# Fitting a minibinder to an RNA 2',3'-cyclic phosphodiesterase

The chemical problem at this site is that charged side chains, aromatic rings and exposed backbone lie close together, so a binder has to cover greasy surface while compensating any polar groups it takes out of water. The target is the RNA 2',3'-cyclic phosphodiesterase of a Candidatus Woesearchaeota archaeon, and the binder has 68 residues.

Target sequence: MRLFIAIDFDELKDYFIEVQKLLPFNARLSLTKTFHLTLKFLGEVQPNDVEKIIDILKNIKLSHFTVFLDSIGIFPTENYIRVVWIGLKPEDKIVELQKQIDESLKQFFKKERDFKAHITIARVKYPEDKKSFVEQIKRIKVESKKIVVKNFRMVKSTLSIEGHVYEDLAVFNS

Starting binder: MNLDDLSPEDQELYEFAKDFYEIVKDENYTDEELKEELRVYLMPSGEDPEDFPEELDLAFRIVKVLKQ

A model of the two together, with the target as the first chain:
Amino acid sequence: MRLFIAIDFDELKDYFIEVQKLLPFNARLSLTKTFHLTLKFLGEVQPNDVEKIIDILKNIKLSHFTVFLDSIGIFPTENYIRVVWIGLKPEDKIVELQKQIDESLKQFFKKERDFKAHITIARVKYPEDKKSFVEQIKRIKVESKKIVVKNFRMVKSTLSIEGHVYEDLAVFNS
Amino acid sequence: MNLDDLSPEDQELYEFAKDFYEIVKDENYTDEELKEELRVYLMPSGEDPEDFPEELDLAFRIVKVLKQ
């Protein structure tokens, strides 16, 4: 089964939908319907390993911390546009949690490289004018909405013709 | 690979792969290591690698041509 570790941000879903309405219409957009910050993508995991991973992750101690929505961004580059996302600040506690997950799972998975805390709000294909698209994205002002991070989750991802379908397999809230 | 045979979208991917190659050209990577470095460059941490399989494969072929 295809698994990832994430923090859920659906508490702010209505706001993310408002931001999605501001996205430029001169590109083919696939808007995300649920909102999360991925801490680690695990890929294909054998059923026998799932419970071992859950048992390991239960040992991570998570103190509650506050983050705020930050700016809007693009991946991978302004000349090659595939993802529109919203950032978070401060990142230091998110990065700390991500590093603990990486270290705890190092016997199963490689550590994440170039981790950037972000919440994907759209996938982009075929912008008609990349420069105009990027300039319009940069003009979008993101309100510093507050969220308290209280847990993280192990999520099963299934790709259907209608997009990604997600199922929470475990919640970790020390 | 003949650039005039690429679609405009694939020409954009060519320029992306070329930018990547300029970053790594002095490194002594194996093909597996090079493809993993390209994957990281194309797909930032936290994106599902299966969302970009065709782009990764084409970009890697471009990088291999540039390496020659």

All structures and outcomes here are computed, with no experiment behind them. Each step mutates the best binder so far, called the reference.

## Step 1: Gly46Asn

Binder Gly46 sits in the loop between helices 2 and 3, grazing target Thr38 and Glu112. For the Gly46Asn variant, predicted binding strength grows, and it becomes the reference.

Asn46 hydrogen-bonds to the target backbone at Thr38 and Lys116 and rests against Thr38 and Phe115. Its short amide, both donor and acceptor, probably ties the loop to two stretches of the target.

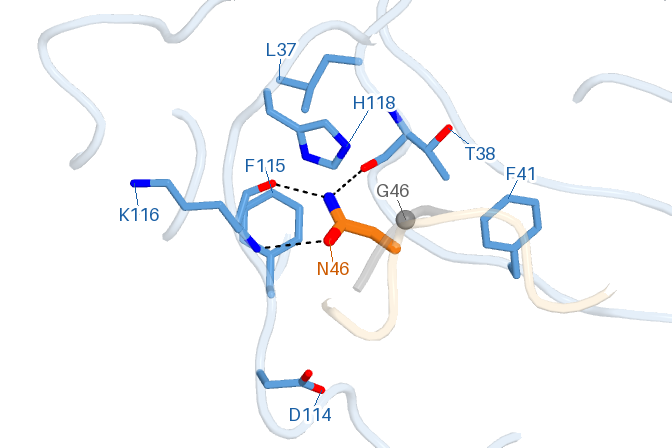
Gly46Asn near target Thr38, Phe115 and Lys116, with the old residue gray, the new one orange and the target's residues blue. Each close-up shows one of several predicted models, with close polar atoms joined by dashes; a bond that most other predictions lack is treated as absent in the text.

## Step 2: Glu9Tyr and Val40Leu

Glu9, in binder helix 1, hydrogen-bonds to target Tyr126, while Val40, in helix 2, touches target Arg113 and Asp114. The prediction flags this pair as possibly neutral for affinity, so the reference stays.

Tyr9 still meets target Tyr126 but loses the hydrogen bond, and Leu40 keeps only Arg113. New hydrogen bonds from the binder loop may offset these losses.

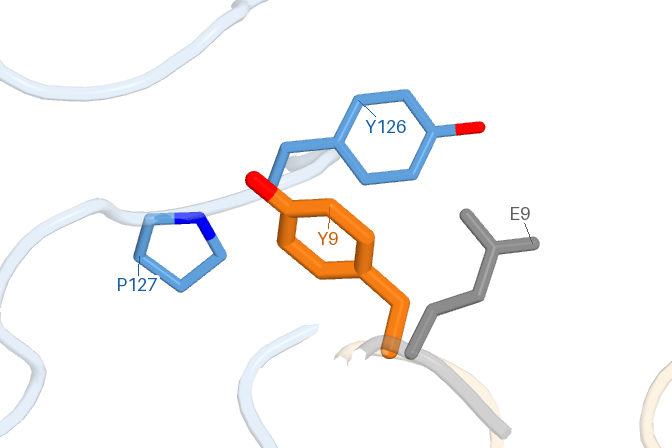
Glu9Tyr beside target Tyr126 and Pro127.

## Step 3: Leu42Tyr and Asp51Leu

Binder Leu42, in helix 2, brushes target Pro76 and Tyr80. Asp51, in helix 3, forms a salt bridge with target Arg123 and a hydrogen bond to His164. With both mutations in place, the binder is predicted to outbind the reference, and both carry forward.

Tyr42 makes only glancing contact, while Leu51 lies against target Arg123 and His164. Leucine may be cheaper to bury than a carboxylate, though either mutation could be responsible.

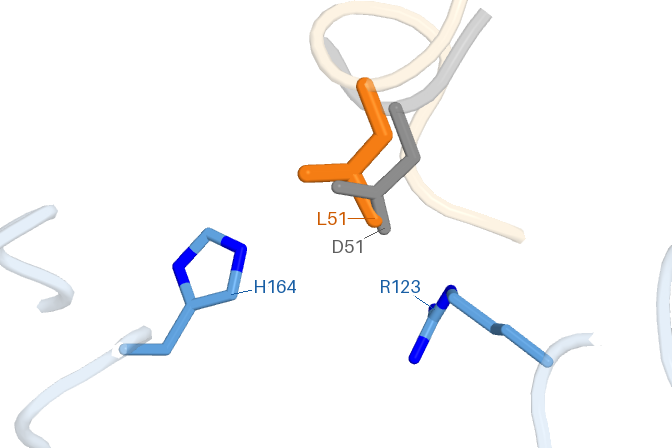
Asp51Leu beside target Arg123 and His164.

## Step 4: Glu12Gln and Arg39Tyr

Binder Glu12, in helix 1, leans on target Tyr80, and Arg39, in helix 2, pairs with target Asp114. For this variant, modelled binding strength shrinks.

Gln12 keeps its contact and adds a hydrogen bond to the backbone of target Pro127, but Tyr39 finds no lasting partner. The lost salt bridge plausibly outweighs the new bond.

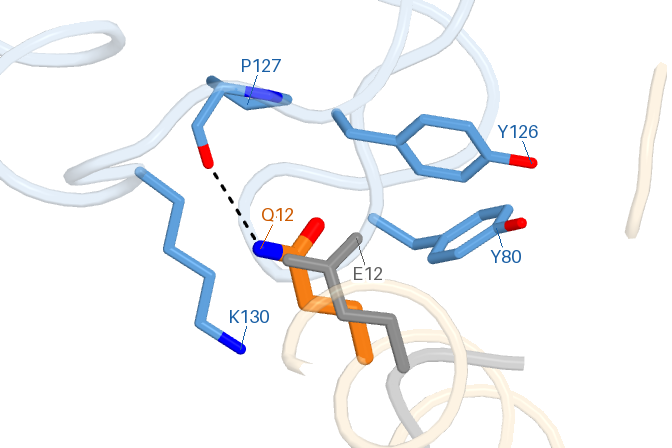
Glu12Gln with target Tyr80, Pro127 and Lys130.

## Step 5: Met43Glu and Pro44Tyr

In the binder loop, Met43 covers target Phe75, Arg82 and Val83, and Pro44 meets target Phe75 and Lys116. The prediction flags a possible large loss of affinity.

The variant cannot be placed reliably, so its contacts are unknown. A charge on a largely greasy patch and a bulky ring replacing proline are both reasonable suspects.

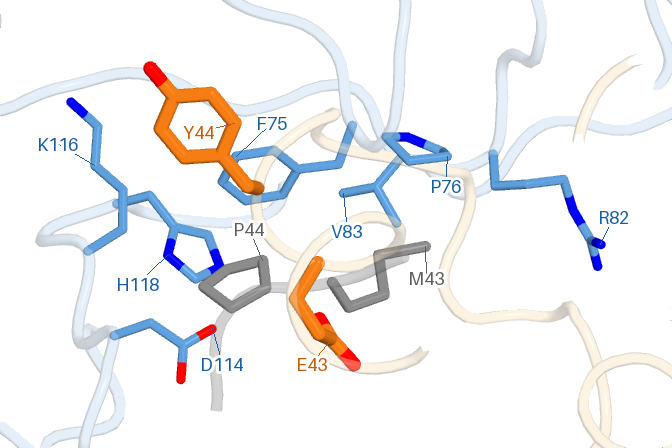
Met43Glu and Pro44Tyr, overlaid on the earlier design's pose, near target Phe75, Val83 and Lys116.

## Step 6: Tyr41Glu and Glu55Trp

Binder Tyr41, in helix 2, touches target Thr77. Glu55, in helix 3, hydrogen-bonds to target Tyr80 and pairs with Arg82. With these mutations, the binder is expected to fall far below the reference.

Glu41 only skims target Pro76, and Trp55 holds no stable contact. Both positions give up partners, which probably explains the drop.

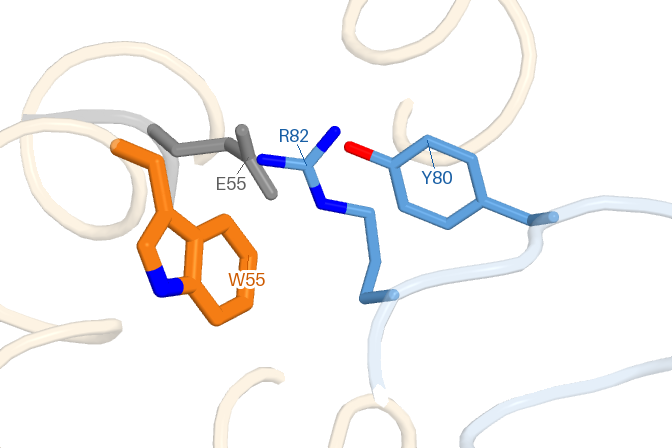
Glu55Trp near target Tyr80 and Arg82.

## Step 7: Tyr41Arg and Met43Leu

Binder Tyr41 rests on target Thr77, and Met43 spans target Phe75, Arg82 and Val83. For this pair, computed binding strength shrinks sharply.

Arg41 loses the threonine contact, and Leu43 retains only the phenylalanine. Branched leucine may lack methionine's reach, but its share of the loss is unclear.

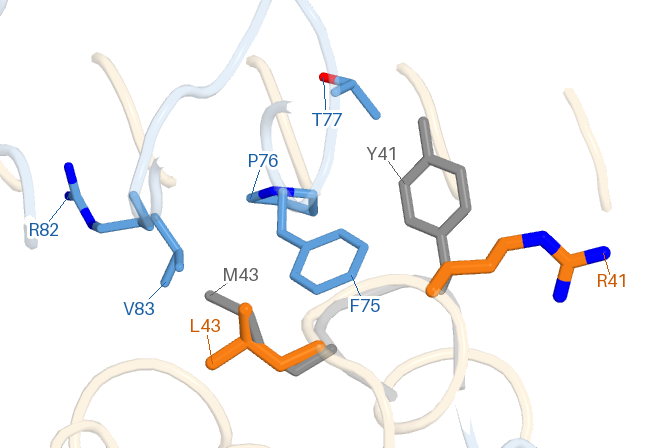
Tyr41Arg and Met43Leu with target Phe75, Thr77, Arg82 and Val83.

## Step 8: Asn46Gly

Binder Asn46 bonds to the target backbone at Thr38 and Lys116. Returning it to glycine is flagged in the model as a possible large affinity loss.

Both bonds vanish, and Gly46 makes only faint contacts. This lone mutation supports the value of the asparagine, and glycine may also loosen the loop.

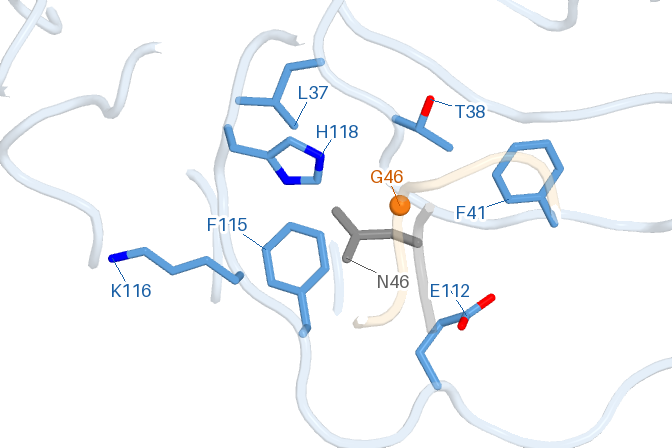
Asn46Gly among target Thr38, Phe41, Lys116 and His118.

## Step 9: Tyr14Lys and Pro53Lys

Neither Tyr14, in binder helix 1, nor Pro53, in helix 3, has a lasting target contact. With two lysines in place, the binder is predicted to outbind the reference, and both carry forward.

Neither lysine engages the target, so direct contacts do not explain the gain. An indirect effect, such as relieving helix 3 of a proline, is possible.

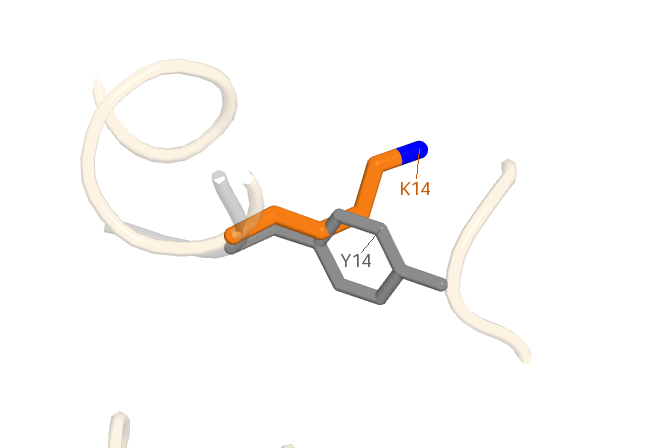
Tyr14Lys, with no target residue close enough to draw.

## Step 10: Asn46Val and Glu47Val

Binder Asn46 bridges the target backbone. Its loop neighbour Glu47 hydrogen-bonds to target His118 and Thr120 and pairs with Arg123. For the double valine variant, predicted binding strength falls steeply.

Val46 still touches target Thr38 and Phe115, while Val47 scarcely reaches His118. Valine's side chain cannot hydrogen-bond, so these polar target groups are probably left unsatisfied.

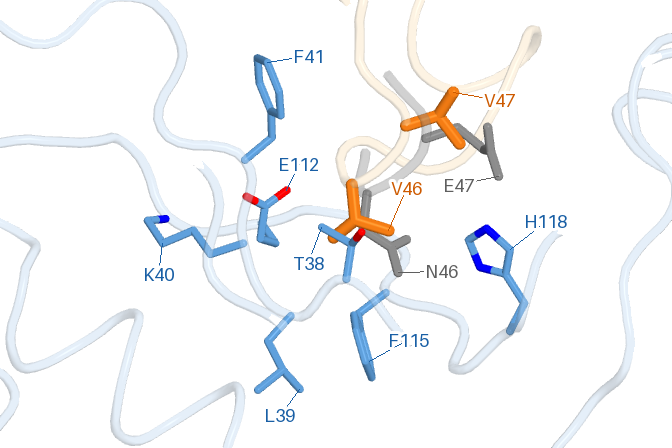
Asn46Val and Glu47Val near target Thr38, Phe115 and His118.

## Step 11: Pro44Ala and Glu50Lys

Binder Pro44 sits against target Phe75 and Lys116, and Glu50, in helix 3, against target Arg2. The computed flag is a possible large loss of affinity.

Ala44 loses contact, and Lys50 brings a positive charge close to target Arg2. Lost packing and repulsion may both contribute.

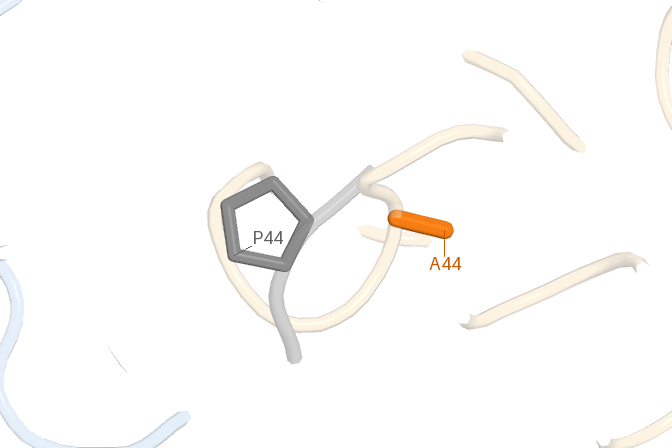
Pro44Ala, with the old binder overlaid on the new pose and no target residue close enough to draw.

## Step 12: Asn46His and Leu51Tyr

Binder Asn46 makes its two bonds to the target backbone, and Leu51 lies along target Arg123. With both replaced by rings, the binder is modelled to trail the reference by a wide margin.

His46 touches target Thr38, Leu39, Glu112 and Phe115 but makes neither bond, while Tyr51 meets target Arg123 and His164. Extra packing seems a poor substitute for the amide's geometry, though the tyrosine may also cost something.

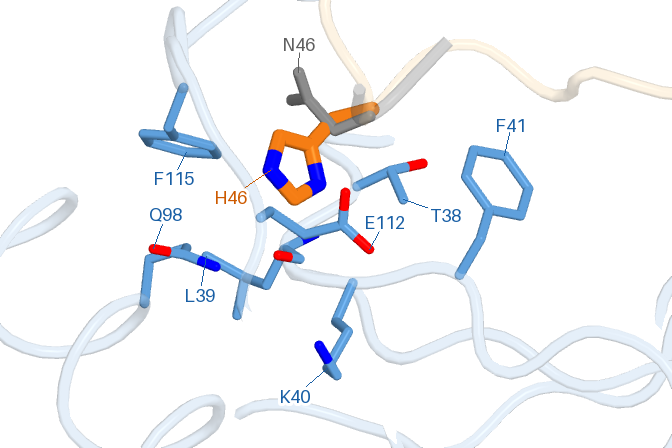
Asn46His among target Thr38, Leu39, Glu112 and Phe115.

## Step 13: Ser45Asn

In the binder loop, Ser45 hydrogen-bonds to target Glu112 and, through its backbone, to Asp114. For the Ser45Asn variant, expected binding strength shrinks greatly.

Asn45 keeps the first bond and presses against both residues, but the backbone bond is gone. The larger side chain may push a closely fitted loop out of position.

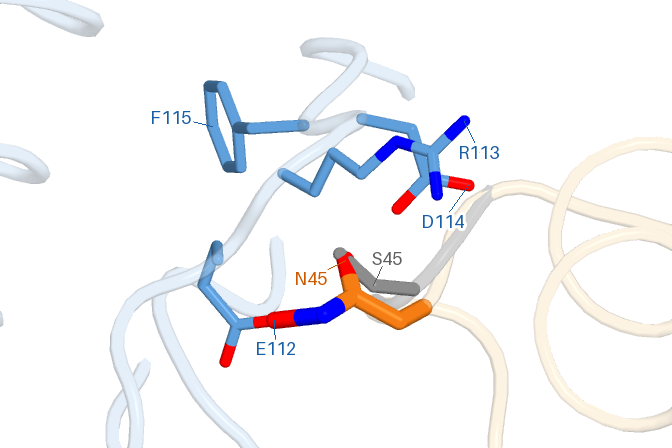
Ser45Asn beside target Glu112 and Asp114.

## Step 14: Leu13Trp and Glu47Tyr

Binder Leu13, in helix 1, contacts target Tyr80, while Glu47 engages target His118, Thr120 and Arg123. The prediction flags a possible severe affinity loss.

Trp13 only grazes target Arg82, and Tyr47 keeps just Val83. As with valine at 47, the polar network disappears, a likely cause that neither variant isolates.

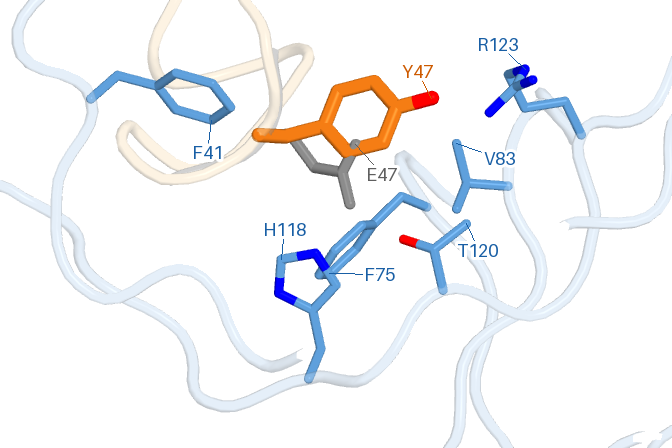
Glu47Tyr with target Val83, His118, Thr120 and Arg123.

## Step 15: Val40Phe and Met43Leu

Binder Val40 touches target Arg113 and Asp114, and Met43 covers the patch around target Phe75. With these mutations, the binder is predicted to underperform the reference.

Phe40 retains only the arginine, and Leu43 hardly reaches target Val83. Leucine again covers less than methionine, which may account for part of the loss.

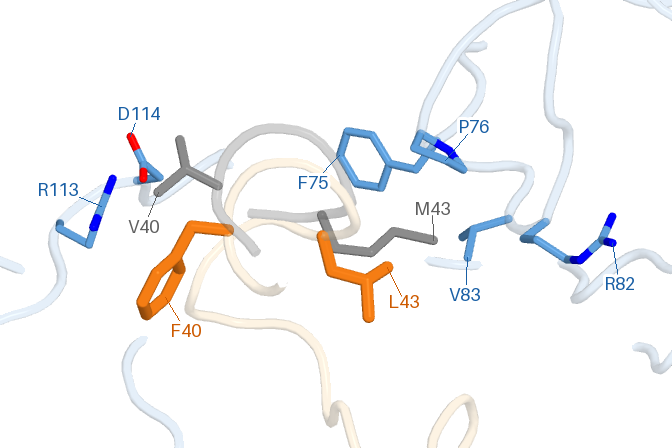
Val40Phe and Met43Leu near target Phe75, Val83, Arg113 and Asp114.

## Step 16: Asn46Gly

In the reference that now carries both lysines, Asn46 still bonds to the backbone of target Thr38 and Lys116. For the glycine variant, computed binding strength shrinks.

Gly46 merely brushes target Thr38 and His118. The drop is milder than in step 8, but the same missing bonds probably underlie it.

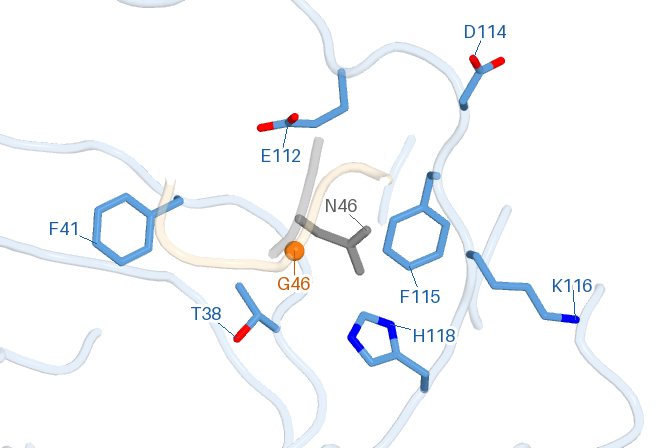
Asn46Gly near target Thr38, Lys116 and His118.

## Step 17: Tyr42Leu and Pro44Gly

Binder Tyr42 now rests on target Tyr80, and Pro44 on target Phe75 and Lys116. The model flags this pair for a possible affinity loss.

Leu42 preserves its contact, but Gly44 loses both partners, and binder Met43 slips off target Phe75 and Val83. Proline may help hold its neighbour in place.

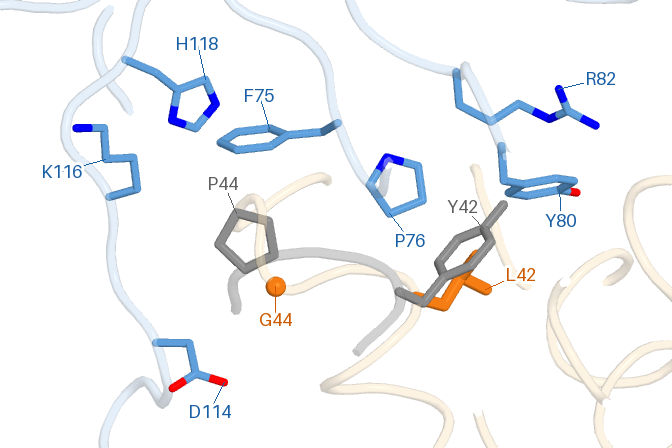
Tyr42Leu and Pro44Gly with target Phe75, Tyr80 and Lys116.

## Step 18: Glu37Tyr

Binder Glu37, in helix 2, forms a salt bridge with target Arg113. With Glu37Tyr in place, the binder is expected to fall short of the reference.

Tyr37 finds no stable partner, and the bridge from binder Arg39 to target Asp114 also goes. The glutamate probably helps moor this side of the helix.

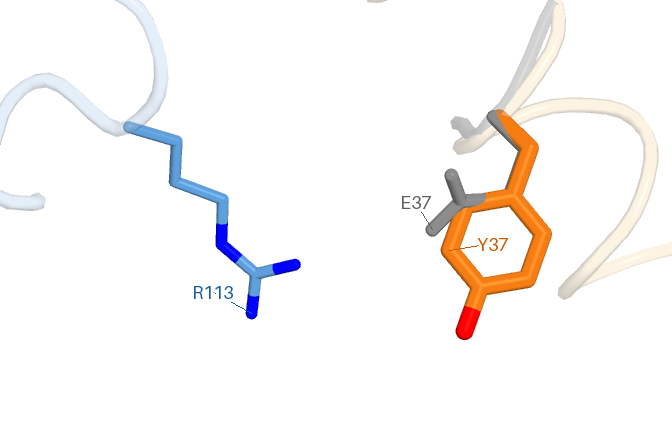
Glu37Tyr beside target Arg113.

## The resulting design

The best design comes from step 9 and carries Tyr14Lys, Leu42Tyr, Gly46Asn, Asp51Leu and Pro53Lys. It is predicted to bind far better than the start, with a confidently modelled interface.

Final binder: MNLDDLSPEDQELKEFAKDFYEIVKDENYTDEELKEELRVYYMPSNEDPELFKEELDLAFRIVKVLKQ

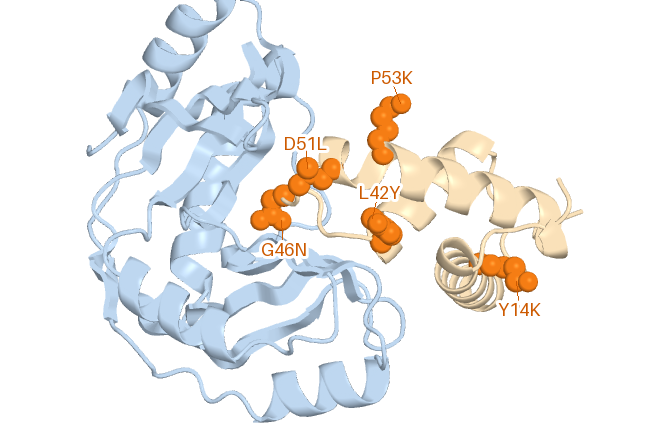
The final complex, with the target pale blue, the binder pale orange and side chains that differ from the start as orange spheres.

## What this target wants

The predictions favor a closely fitted binder loop: long, flexible Met43 and rigid Pro44 over target Phe75, small Ser45 beside target Glu112, an amide at 46 to bridge the target backbone, and a carboxylate at 47 for target His118, Thr120 and Arg123. Single mutations support Ser45 and Asn46, while the others rest on paired changes.

Around that loop, they favor complementary charges, with binder Glu37, Arg39 and Glu55 facing target Arg113, Asp114 and Arg82, respectively. Binder Leu13, Phe16 and Tyr42 supply packing around target Tyr80. Not every salt bridge is needed, since leucine serves at binder position 51.

The predictions argue against enlarging or stripping the loop's side chains, trading the flanking salt bridges for aromatic rings and, more tentatively, placing a positive charge beside target Arg2.